# Mutating a minibinder against a FAD-binding PCMH-type domain protein

The target is a FAD-binding PCMH-type domain-containing protein from a marine sediment metagenome.

Target sequence: MNKISYRHLPRFDHLEPKTVEEVCSLLSKYKGEAKVIAGGTDLLPAMRNRKLTPGYIINIKPIANLDYIDYDDTEGLRIGALATLCDIETSPVIREKFPMIADAASKIGTPQVRNTGTIGGNLCNAAPSADTAPPLIGLGARAKINGPNKERIIALEEFFTGPGQTVLQAGEILTEIQIPNPLPYSPRG

Starting binder: MKELTPEDLEEFRELFRKLFREQKRKGVSFEEIYESTKKAFKIFLYLRNKIPIDYIEKELKEL

Backbone model:
Amino acid sequence: MNKISYRHLPRFDHLEPKTVEEVCSLLSKYKGEAKVIAGGTDLLPAMRNRKLTPGYIINIKPIANLDYIDYDDTEGLRIGALATLCDIETSPVIREKFPMIADAASKIGTPQVRNTGTIGGNLCNAAPSADTAPPLIGLGARAKINGPNKERIIALEEFFTGPGQTVLQAGEILTEIQIPNPLPYSPRG
Amino acid sequence: MKELTPEDLEEFRELFRKLFREQKRKGVSFEEIYESTKKAFKIFLYLRNKIPIDYIEKELKEL
Repeated sequence: MNKISYRHLPRFDHLEPKTVEEVCSLLSKYKGEAKVIAGGTDLLPAMRNRKLTPGYIINIKPIANLDYIDYDDTEGLRIGALATLCDIETSPVIREKFPMIADAASKIGTPQVRNTGTIGGNLCNAAPSADTAPPLIGLGARAKINGPNKERIIALEEFFTGPGQTVLQAGEILTEIQIPNPLPYSPRG
Repeated sequence: MKELTPEDLEEFRELFRKLFREQKRKGVSFEEIYESTKKAFKIFLYLRNKIPIDYIEKELKEL
């Protein structure tokens, strides 16, 4: 894909860092010349049309251990930023314990969009179509952000600074959404 | 200078109903659910309708 007809498709290097730390280093090193993809469908059309010509594409999809959906009775739900909307929609634990989140994911786009779209990509776009944010905020969600030298965790309501804008600084990436599970819990039983 | 519409208020009520249904049985207090609903609704209005956050906060205190 990134080689055929590459003289007339803008030239770019495709980088596949193996860790979040490497992603942050590459983003700091290449700054405005680098763009992150996690599935890449929206970015590739813009590059073919010459509307966006990054020198570097940082593909974070192959990073292991960012596509998880983990539940702990004490800490609640943790969703890695690369978890797809489809995985969230169909997750048994989310459907059982946080059905609003599965419902929100199910309403985004088409099934094909949900197979490649991620929770991190949906939130970072901060667009009017970011329909996962209100239920996540209502459930008390927090965002884990990794940067070059540190990580920080903030309330998800503080993540957005305007339409299309987030608190992410240069070199930072959203890596996890955390949703608390208030106790005591009384399921029907 | 945008104002809350009846449709915006119905979206607030629907969000509250969903959160109340899901959180009350988990032991979350009515007050916490209501405050969480206002926080989520603030972000919804800001992102979709571009209503200034300060204005939304004033209106939500009146609700």

All structures and outcomes here are computed predictions, untested by experiment.

## Design 1: L19V + A40K + R48A

Problem: The binder's Leu19 packs against target Met100, Gly138 and Leu139, Ala40 against Pro134 and Ile137, and Arg48 grazes Pro128 and Asp131. Is this variant predicted to bind more or less avidly than the parent (the best design so far)?

Solution: Less avidly, with no reliable pose. Valine may underfill a hydrophobic patch, while lysine may force a charge against nonpolar residues.

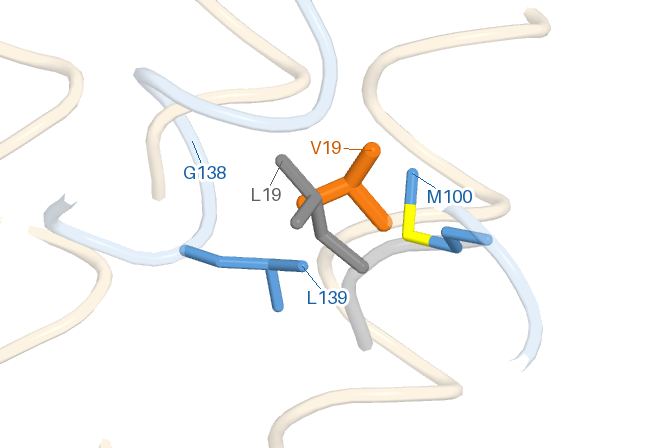
L19V overlaid on the parent's pose near Met100, Gly138 and Leu139, with old side chains gray, new ones orange and target residues blue. Only one of the repeated predictions is pictured each time, with dashes for its possible hydrogen bonds; the description keeps to bonds found in a majority of the models.

## Design 2: A40I + F44Y + R48H

Problem: Binder Ala40 and Phe44 share target Pro134, and Arg48 skims Pro128 and Asp131. Is predicted affinity likely to rise or fall?

Solution: Likely to fall. No convincing complex emerges, perhaps because the surface around Pro134 cannot accommodate isoleucine's bulk or tyrosine's hydroxyl.

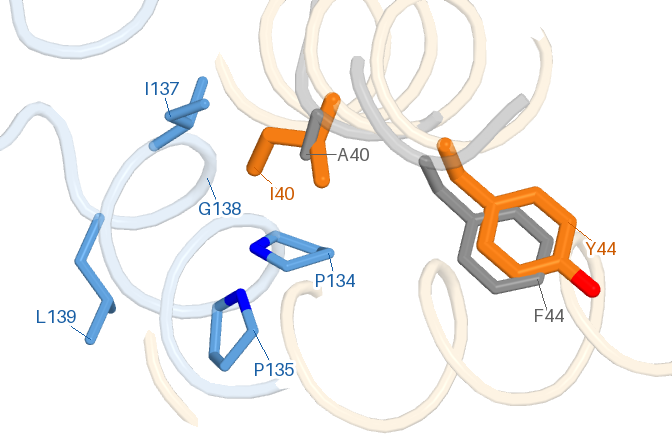
A40I + F44Y overlaid on the parent's pose near target Pro134 and Ile137.

## Design 3: K18V + K26V + S36W + K39Y

Problem: Binder Lys18 touches target Met100 near the like-charged Lys107. Lys26 hydrogen-bonds to the Lys97 backbone and touches Pro182, Ser36 meets Gly138, and Lys39 meets Glu157. Does this variant improve predicted binding?

Solution: No, it is a regression, and its placement is uncertain. Valine cannot make Lys26's side-chain hydrogen bond, and tryptophan may crowd Gly138.

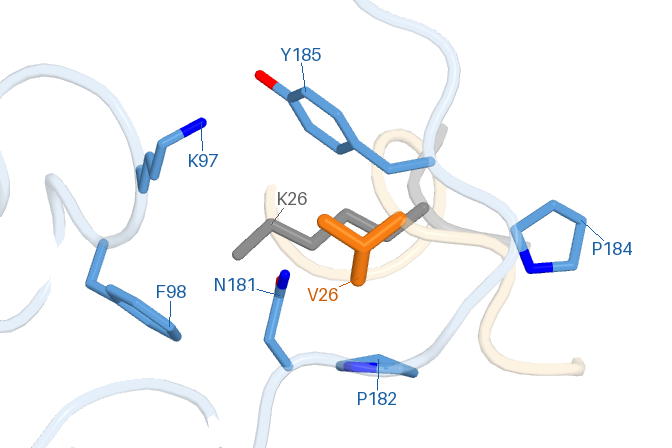
K26V overlaid on the parent's pose near target Lys97 and Pro182.

## Design 4: L19M + S36K + R48M

Problem: Binder Leu19 covers target Met100, Gly138 and Leu139, Ser36 adjoins Gly138, and Arg48 brushes Pro128 and Asp131. Do these mutations compromise predicted binding?

Solution: Yes, they do, leaving no dependable pose. Methionine may fit less snugly than leucine, and lysine may be too long beside Gly138.

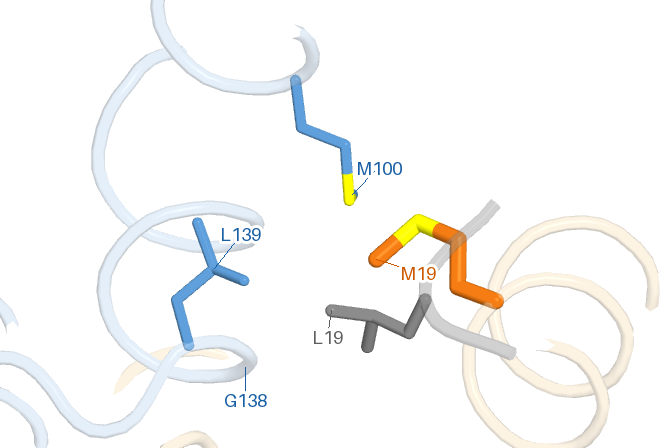
L19M overlaid on the parent's pose near target Met100, Gly138 and Leu139.

## Design 5: L15I + S36A + K39R + Y46L

Problem: Binder Leu15 grazes target Met100, Ser36 touches Gly138, and Lys39 touches Glu157. Tyr46 lies on Thr161 and Gly162, hydrogen-bonding to the Thr161 backbone. Is the variant expected to bind more or less avidly?

Solution: Far more avidly, so it becomes the parent. Arg39 forms a salt bridge with target Glu157, and Leu46 trades the hydrogen bond for packing on Phe160. Ala36 stays on Gly138, while Ile15 also skims Pro134. Binder Leu47 gains Ala126, although Ala40 loses Ile137 and Lys50 loses Pro163. Charge pairing and hydrophobic packing plausibly help, but no mutation can be credited alone.

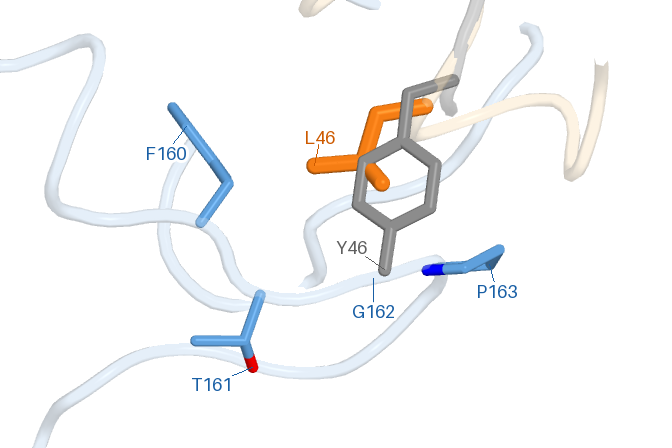
Y46L beside target Phe160, Thr161 and Gly162.

## Design 6: F16A + K42R + I53S

Problem: Binder Phe16, Lys42 and Ile53 have no consistent target contacts. Assess whether predicted affinity rises or falls.

Solution: It falls sharply. The binder shifts, Arg42 grazes target Pro128, and Arg48 loses a hydrogen bond it makes to that residue's backbone in the parent. Removing two large hydrophobic side chains may loosen the binder's own fold.

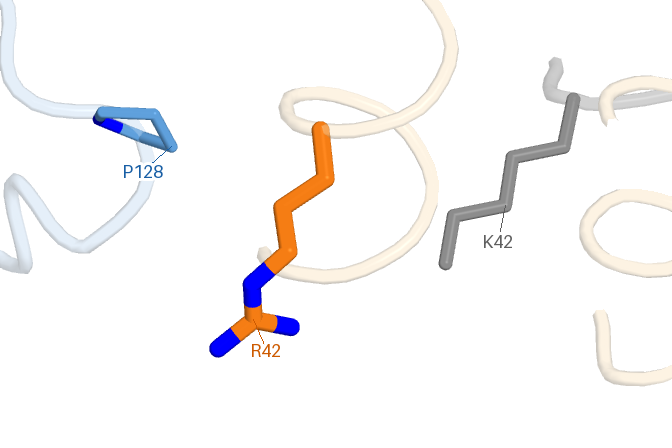
K42R near target Pro128, with the old binder superposed on the new pose.

## Design 7: A36G + A40P + L46A + N49G

Problem: Binder Ala36 rests on target Gly138, Ala40 on Pro134, Leu46 on Phe160, Thr161 and Gly162, and Asn49 on Pro163. Is this a predicted improvement?

Solution: No, a large regression, without a trustworthy pose. Glycine and proline may destabilize the binder's second helix, and Ala46 offers little packing surface.

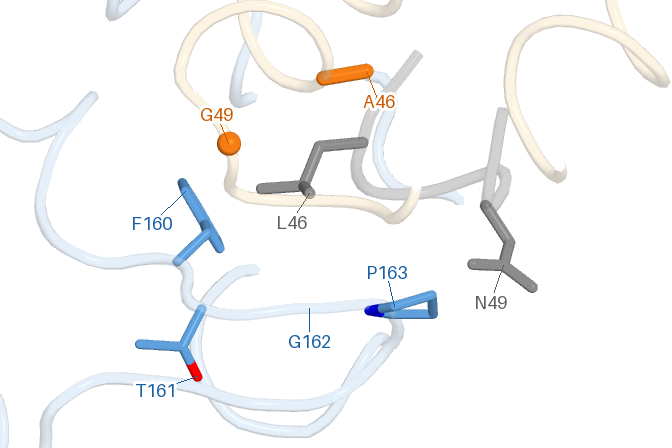
L46A + N49G near target Phe160, Thr161, Gly162 and Pro163.

## Design 8: F30R + F41Y + N49G

Problem: Binder Phe30 and Phe41 make no steady target contact, while Asn49 packs against target Pro163. Do these mutations compromise predicted binding?

Solution: No, they improve it, making this the parent. Arg30 and Tyr41 stay off the target, and Gly49 only brushes Pro163. Binder Ser29 now meets target Tyr185 and Ala40 regains Ile137, suggesting an indirect adjustment. N49G is evidently tolerable here, which points to the other mutations in design 7.

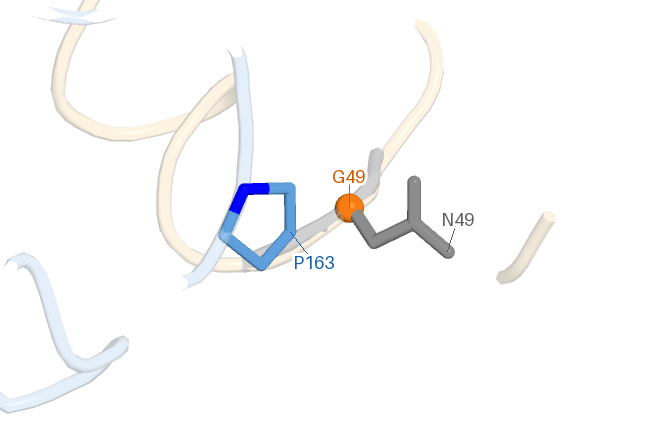
N49G beside target Pro163.

## Design 9: K2E + Q23M + L46V

Problem: Binder Lys2 has no stable target contact, Gln23 lies against target Leu139, and Leu46 covers Phe160, Thr161 and Gly162. Would you expect the modelled variant to bind more or less avidly?

Solution: Much less avidly. Glu2 remains off the target, Met23 only skims Gly138 and Leu139, and Ala40 loses Ile137. Val46 keeps leucine's partners but, being shorter and β-branched, may suit this helix poorly.

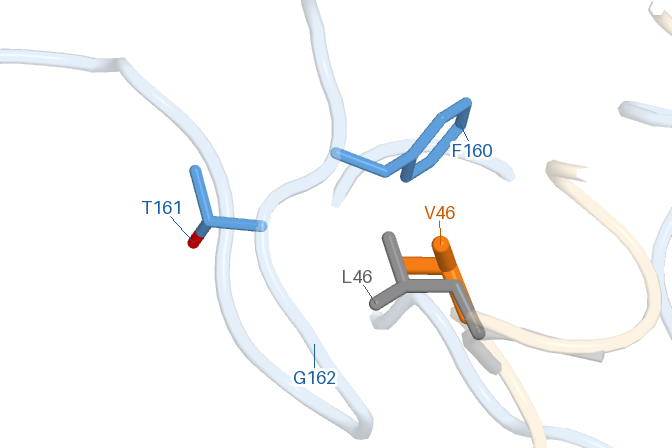
L46V beside target Phe160, Thr161 and Gly162.

## Design 10: E11D + L19M + L47Y

Problem: Binder Glu11 sits near the like-charged target Asp131. Leu19 contacts Met100, Gly138 and Leu139, and Leu47 contacts Ala126 and Phe160. Is a predicted gain or loss of affinity likelier?

Solution: A large loss, with no settled placement. Aspartate keeps the unfavorable charge, and tyrosine may overfill Leu47's space. L19M has now featured in two setbacks, though never alone.

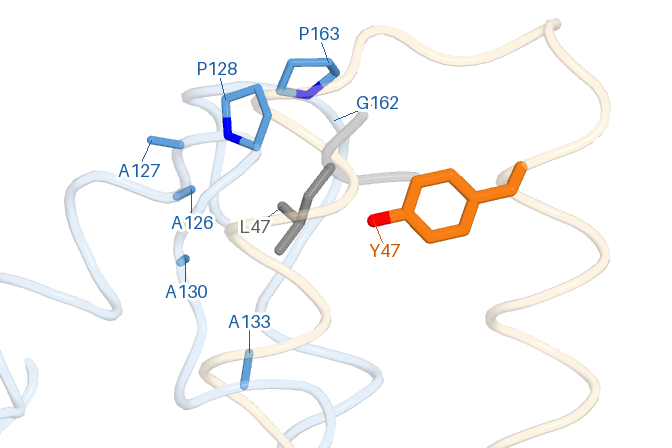
L47Y overlaid on the parent's pose near target Ala126, Pro128 and Ala133.

## Design 11: F12Y + I15L + Y41F + L46Y

Problem: Binder Phe12 and Tyr41 lack steady target contacts. Ile15 grazes target Met100, Pro134 and Pro135, and Leu46 covers Phe160, Thr161 and Gly162. Does the variant improve predicted binding?

Solution: No, it regresses. Tyr12 and Phe41 stay off the target, Leu15 packs against Pro134, and binder Ser29 loses Tyr185. Tyr46 recovers its hydrogen bond to Thr161 but gives up Phe160, suggesting, as in design 5, that this packing may matter more.

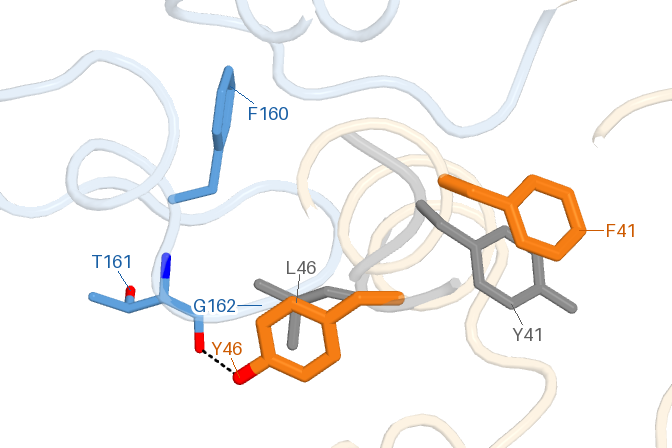
L46Y + Y41F with target Phe160, Thr161 and Gly162.

## Design 12: K26D + R30L + I43Y

Problem: Binder Lys26 engages the target's Lys97 backbone and Pro182, Arg30 has no regular partner, and Ile43 nestles among Ile137, Glu157 and Phe160. Do these mutations compromise predicted binding?

Solution: Yes, severely, and the pose becomes unreliable. Aspartate lacks lysine's reach and hydrogen-bond donor, while tyrosine may be too large for Ile43's site.

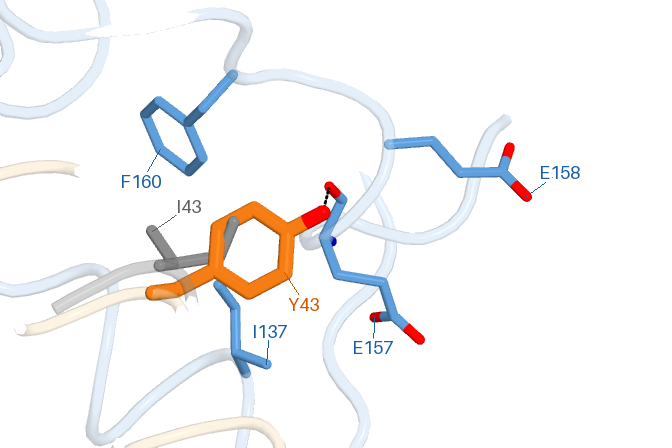
I43Y near target Ile137, Glu157 and Phe160.

## Design 13: L19F + L46K + R48K

Problem: Binder Leu19 sits on target Met100, Gly138 and Leu139, and Leu46 on Phe160, Thr161 and Gly162. Arg48 packs against Pro128 and hydrogen-bonds to its backbone. Is predicted binding more or less avid?

Solution: Far less avid, with no credible docking. Phe19 may crowd its patch, Lys46 brings charge toward Phe160, and Lys48 may not reproduce arginine's hydrogen bond.

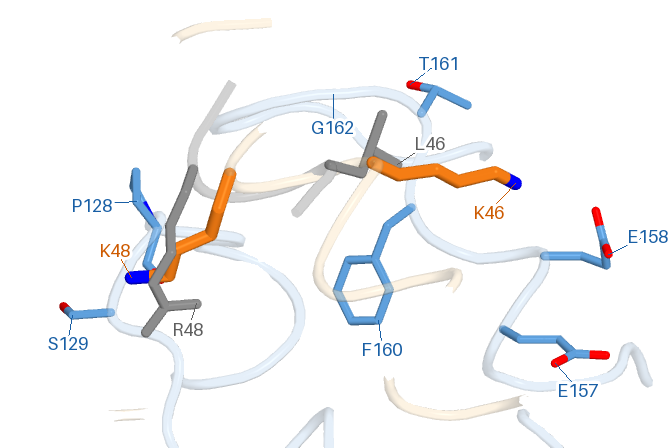
L46K + R48K near target Pro128, Phe160 and Thr161.

## Design 14: E22Q + F44T + L46M + L47V

Problem: Binder Glu22 lies along target Phe98, Pro99 and Met100, hydrogen-bonding to the Met100 backbone. Phe44 touches Pro134, Leu46 spans Phe160 to Gly162, and Leu47 meets Ala126 and Phe160. Assess whether the variant gains or loses predicted affinity.

Solution: It loses heavily and has no dependable pose. Thr44 and Val47 shrink the hydrophobic face, and neutral glutamine may accept the backbone hydrogen bond more weakly.

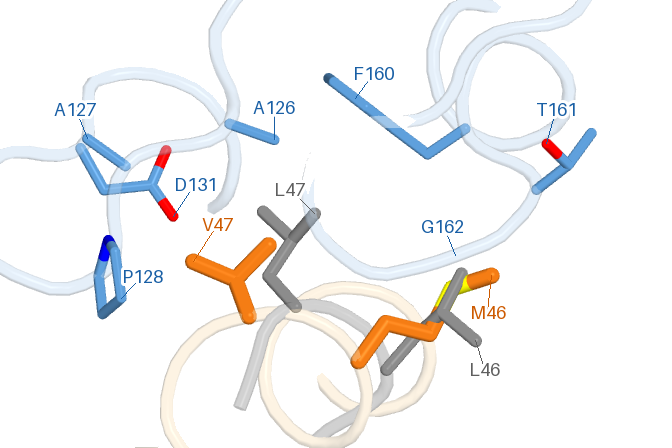
L47V + L46M near target Ala126, Phe160 and Gly162.

## Design 15: K42R + L45A + Y55E

Problem: Binder Lys42, Leu45 and Tyr55 all lack persistent target contacts. Does this variant represent a predicted improvement?

Solution: Yes, and it becomes the parent. Arg42 grazes target Glu157, Ala45 and Glu55 remain off the target, and Ser29 loses Tyr185. These contacts hardly explain the gain. K42R also appears in design 6, so F16A and I53S are the likelier culprits there.

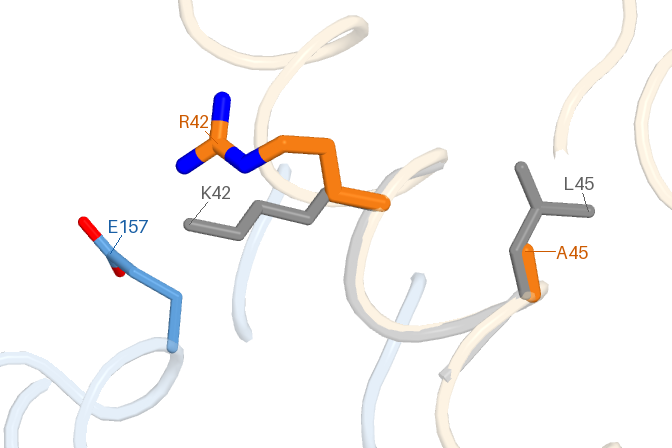
K42R + L45A with target Glu157.

## Design 16: A36R + A40I + I43H

Problem: Binder Ala36 touches target Gly138, Ala40 touches Pro134 and Ile137, and Ile43 contacts Ile137, Glu157 and Phe160. Do these mutations compromise predicted binding?

Solution: Yes, greatly, despite new contacts. Arg36 hydrogen-bonds to the target's Gly138 backbone, Ile40 reaches Gly138, and His43 hydrogen-bonds to Asp131 while gaining Ala133 and Pro134. However, binder Lys18 stops packing on Asp103, Glu22 on Phe98, and Leu47 on Phe160. Extra bulk in the middle may unseat the surrounding interface.

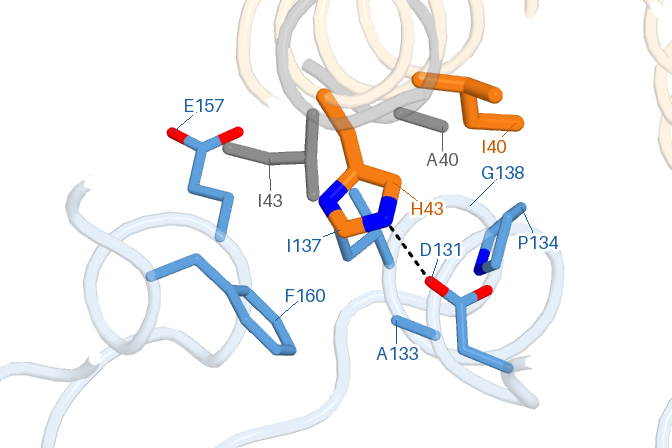
I43H + A40I near target Asp131, Pro134, Ile137 and Phe160.

## Design 17: E22Y + A36S + L46Q

Problem: Binder Glu22 packs along target Phe98 to Met100 and hydrogen-bonds to the Met100 backbone. Ala36 meets Gly138, and Leu46 spans Phe160 to Gly162. Is the variant expected to bind more or less avidly?

Solution: Far less avidly, with its position unresolved. Tyrosine probably disrupts Glu22's hydrogen bond, and glutamine is a polar substitute beside Phe160.

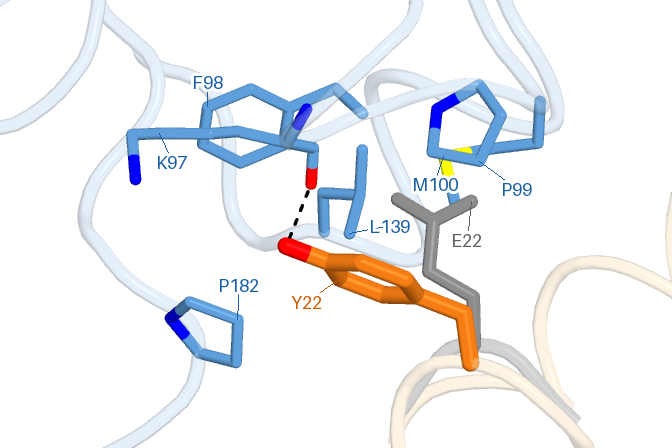
E22Y overlaid on the parent's pose near target Phe98, Pro99 and Met100.

## What the predictions favor

The best overall is design 15, which combines its mutations with those of designs 5 and 8. It has a confidently modelled interface and is predicted to bind far better than the starting binder.

Final binder: MKELTPEDLEEFREIFRKLFREQKRKGVSREEIYEATKRAYRIFALLRGKIPIDEIEKELKEL

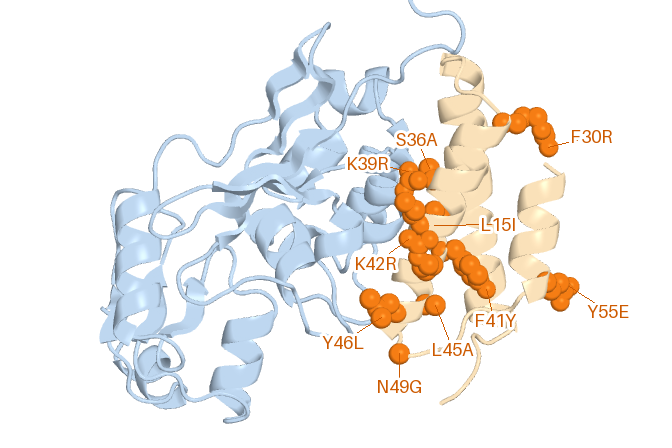
The final complex, with the target pale blue, the binder pale orange and mutated side chains as orange spheres.

Because mutations always come in groups, preferences at single positions are inferences. The predictions favor a hydrophobic center: binder Leu19 on target Met100, Gly138 and Leu139, Phe44 on Pro134, and Ile43, Leu46 and Leu47 around Phe160. Small alanines suit binder positions 36 and 40, where the helix passes over target Gly138, Pro134 and Ile137.

Around this center, they favor charged side chains with specific partners. Binder Arg39 and Lys18 form salt bridges with target Glu157 and Asp103, while Glu22, Lys26 and Arg48 hydrogen-bond to the backbones of Met100, Lys97 and Pro128, respectively.

They disfavor bulk at binder positions 36 and 40, replacing the leucines at 19, 46 and 47, proline within the second helix, and stripping away Phe16 and Ile53 together. On this target, extra hydrogen bonds appear to be a poor trade for well-fitted hydrophobic packing.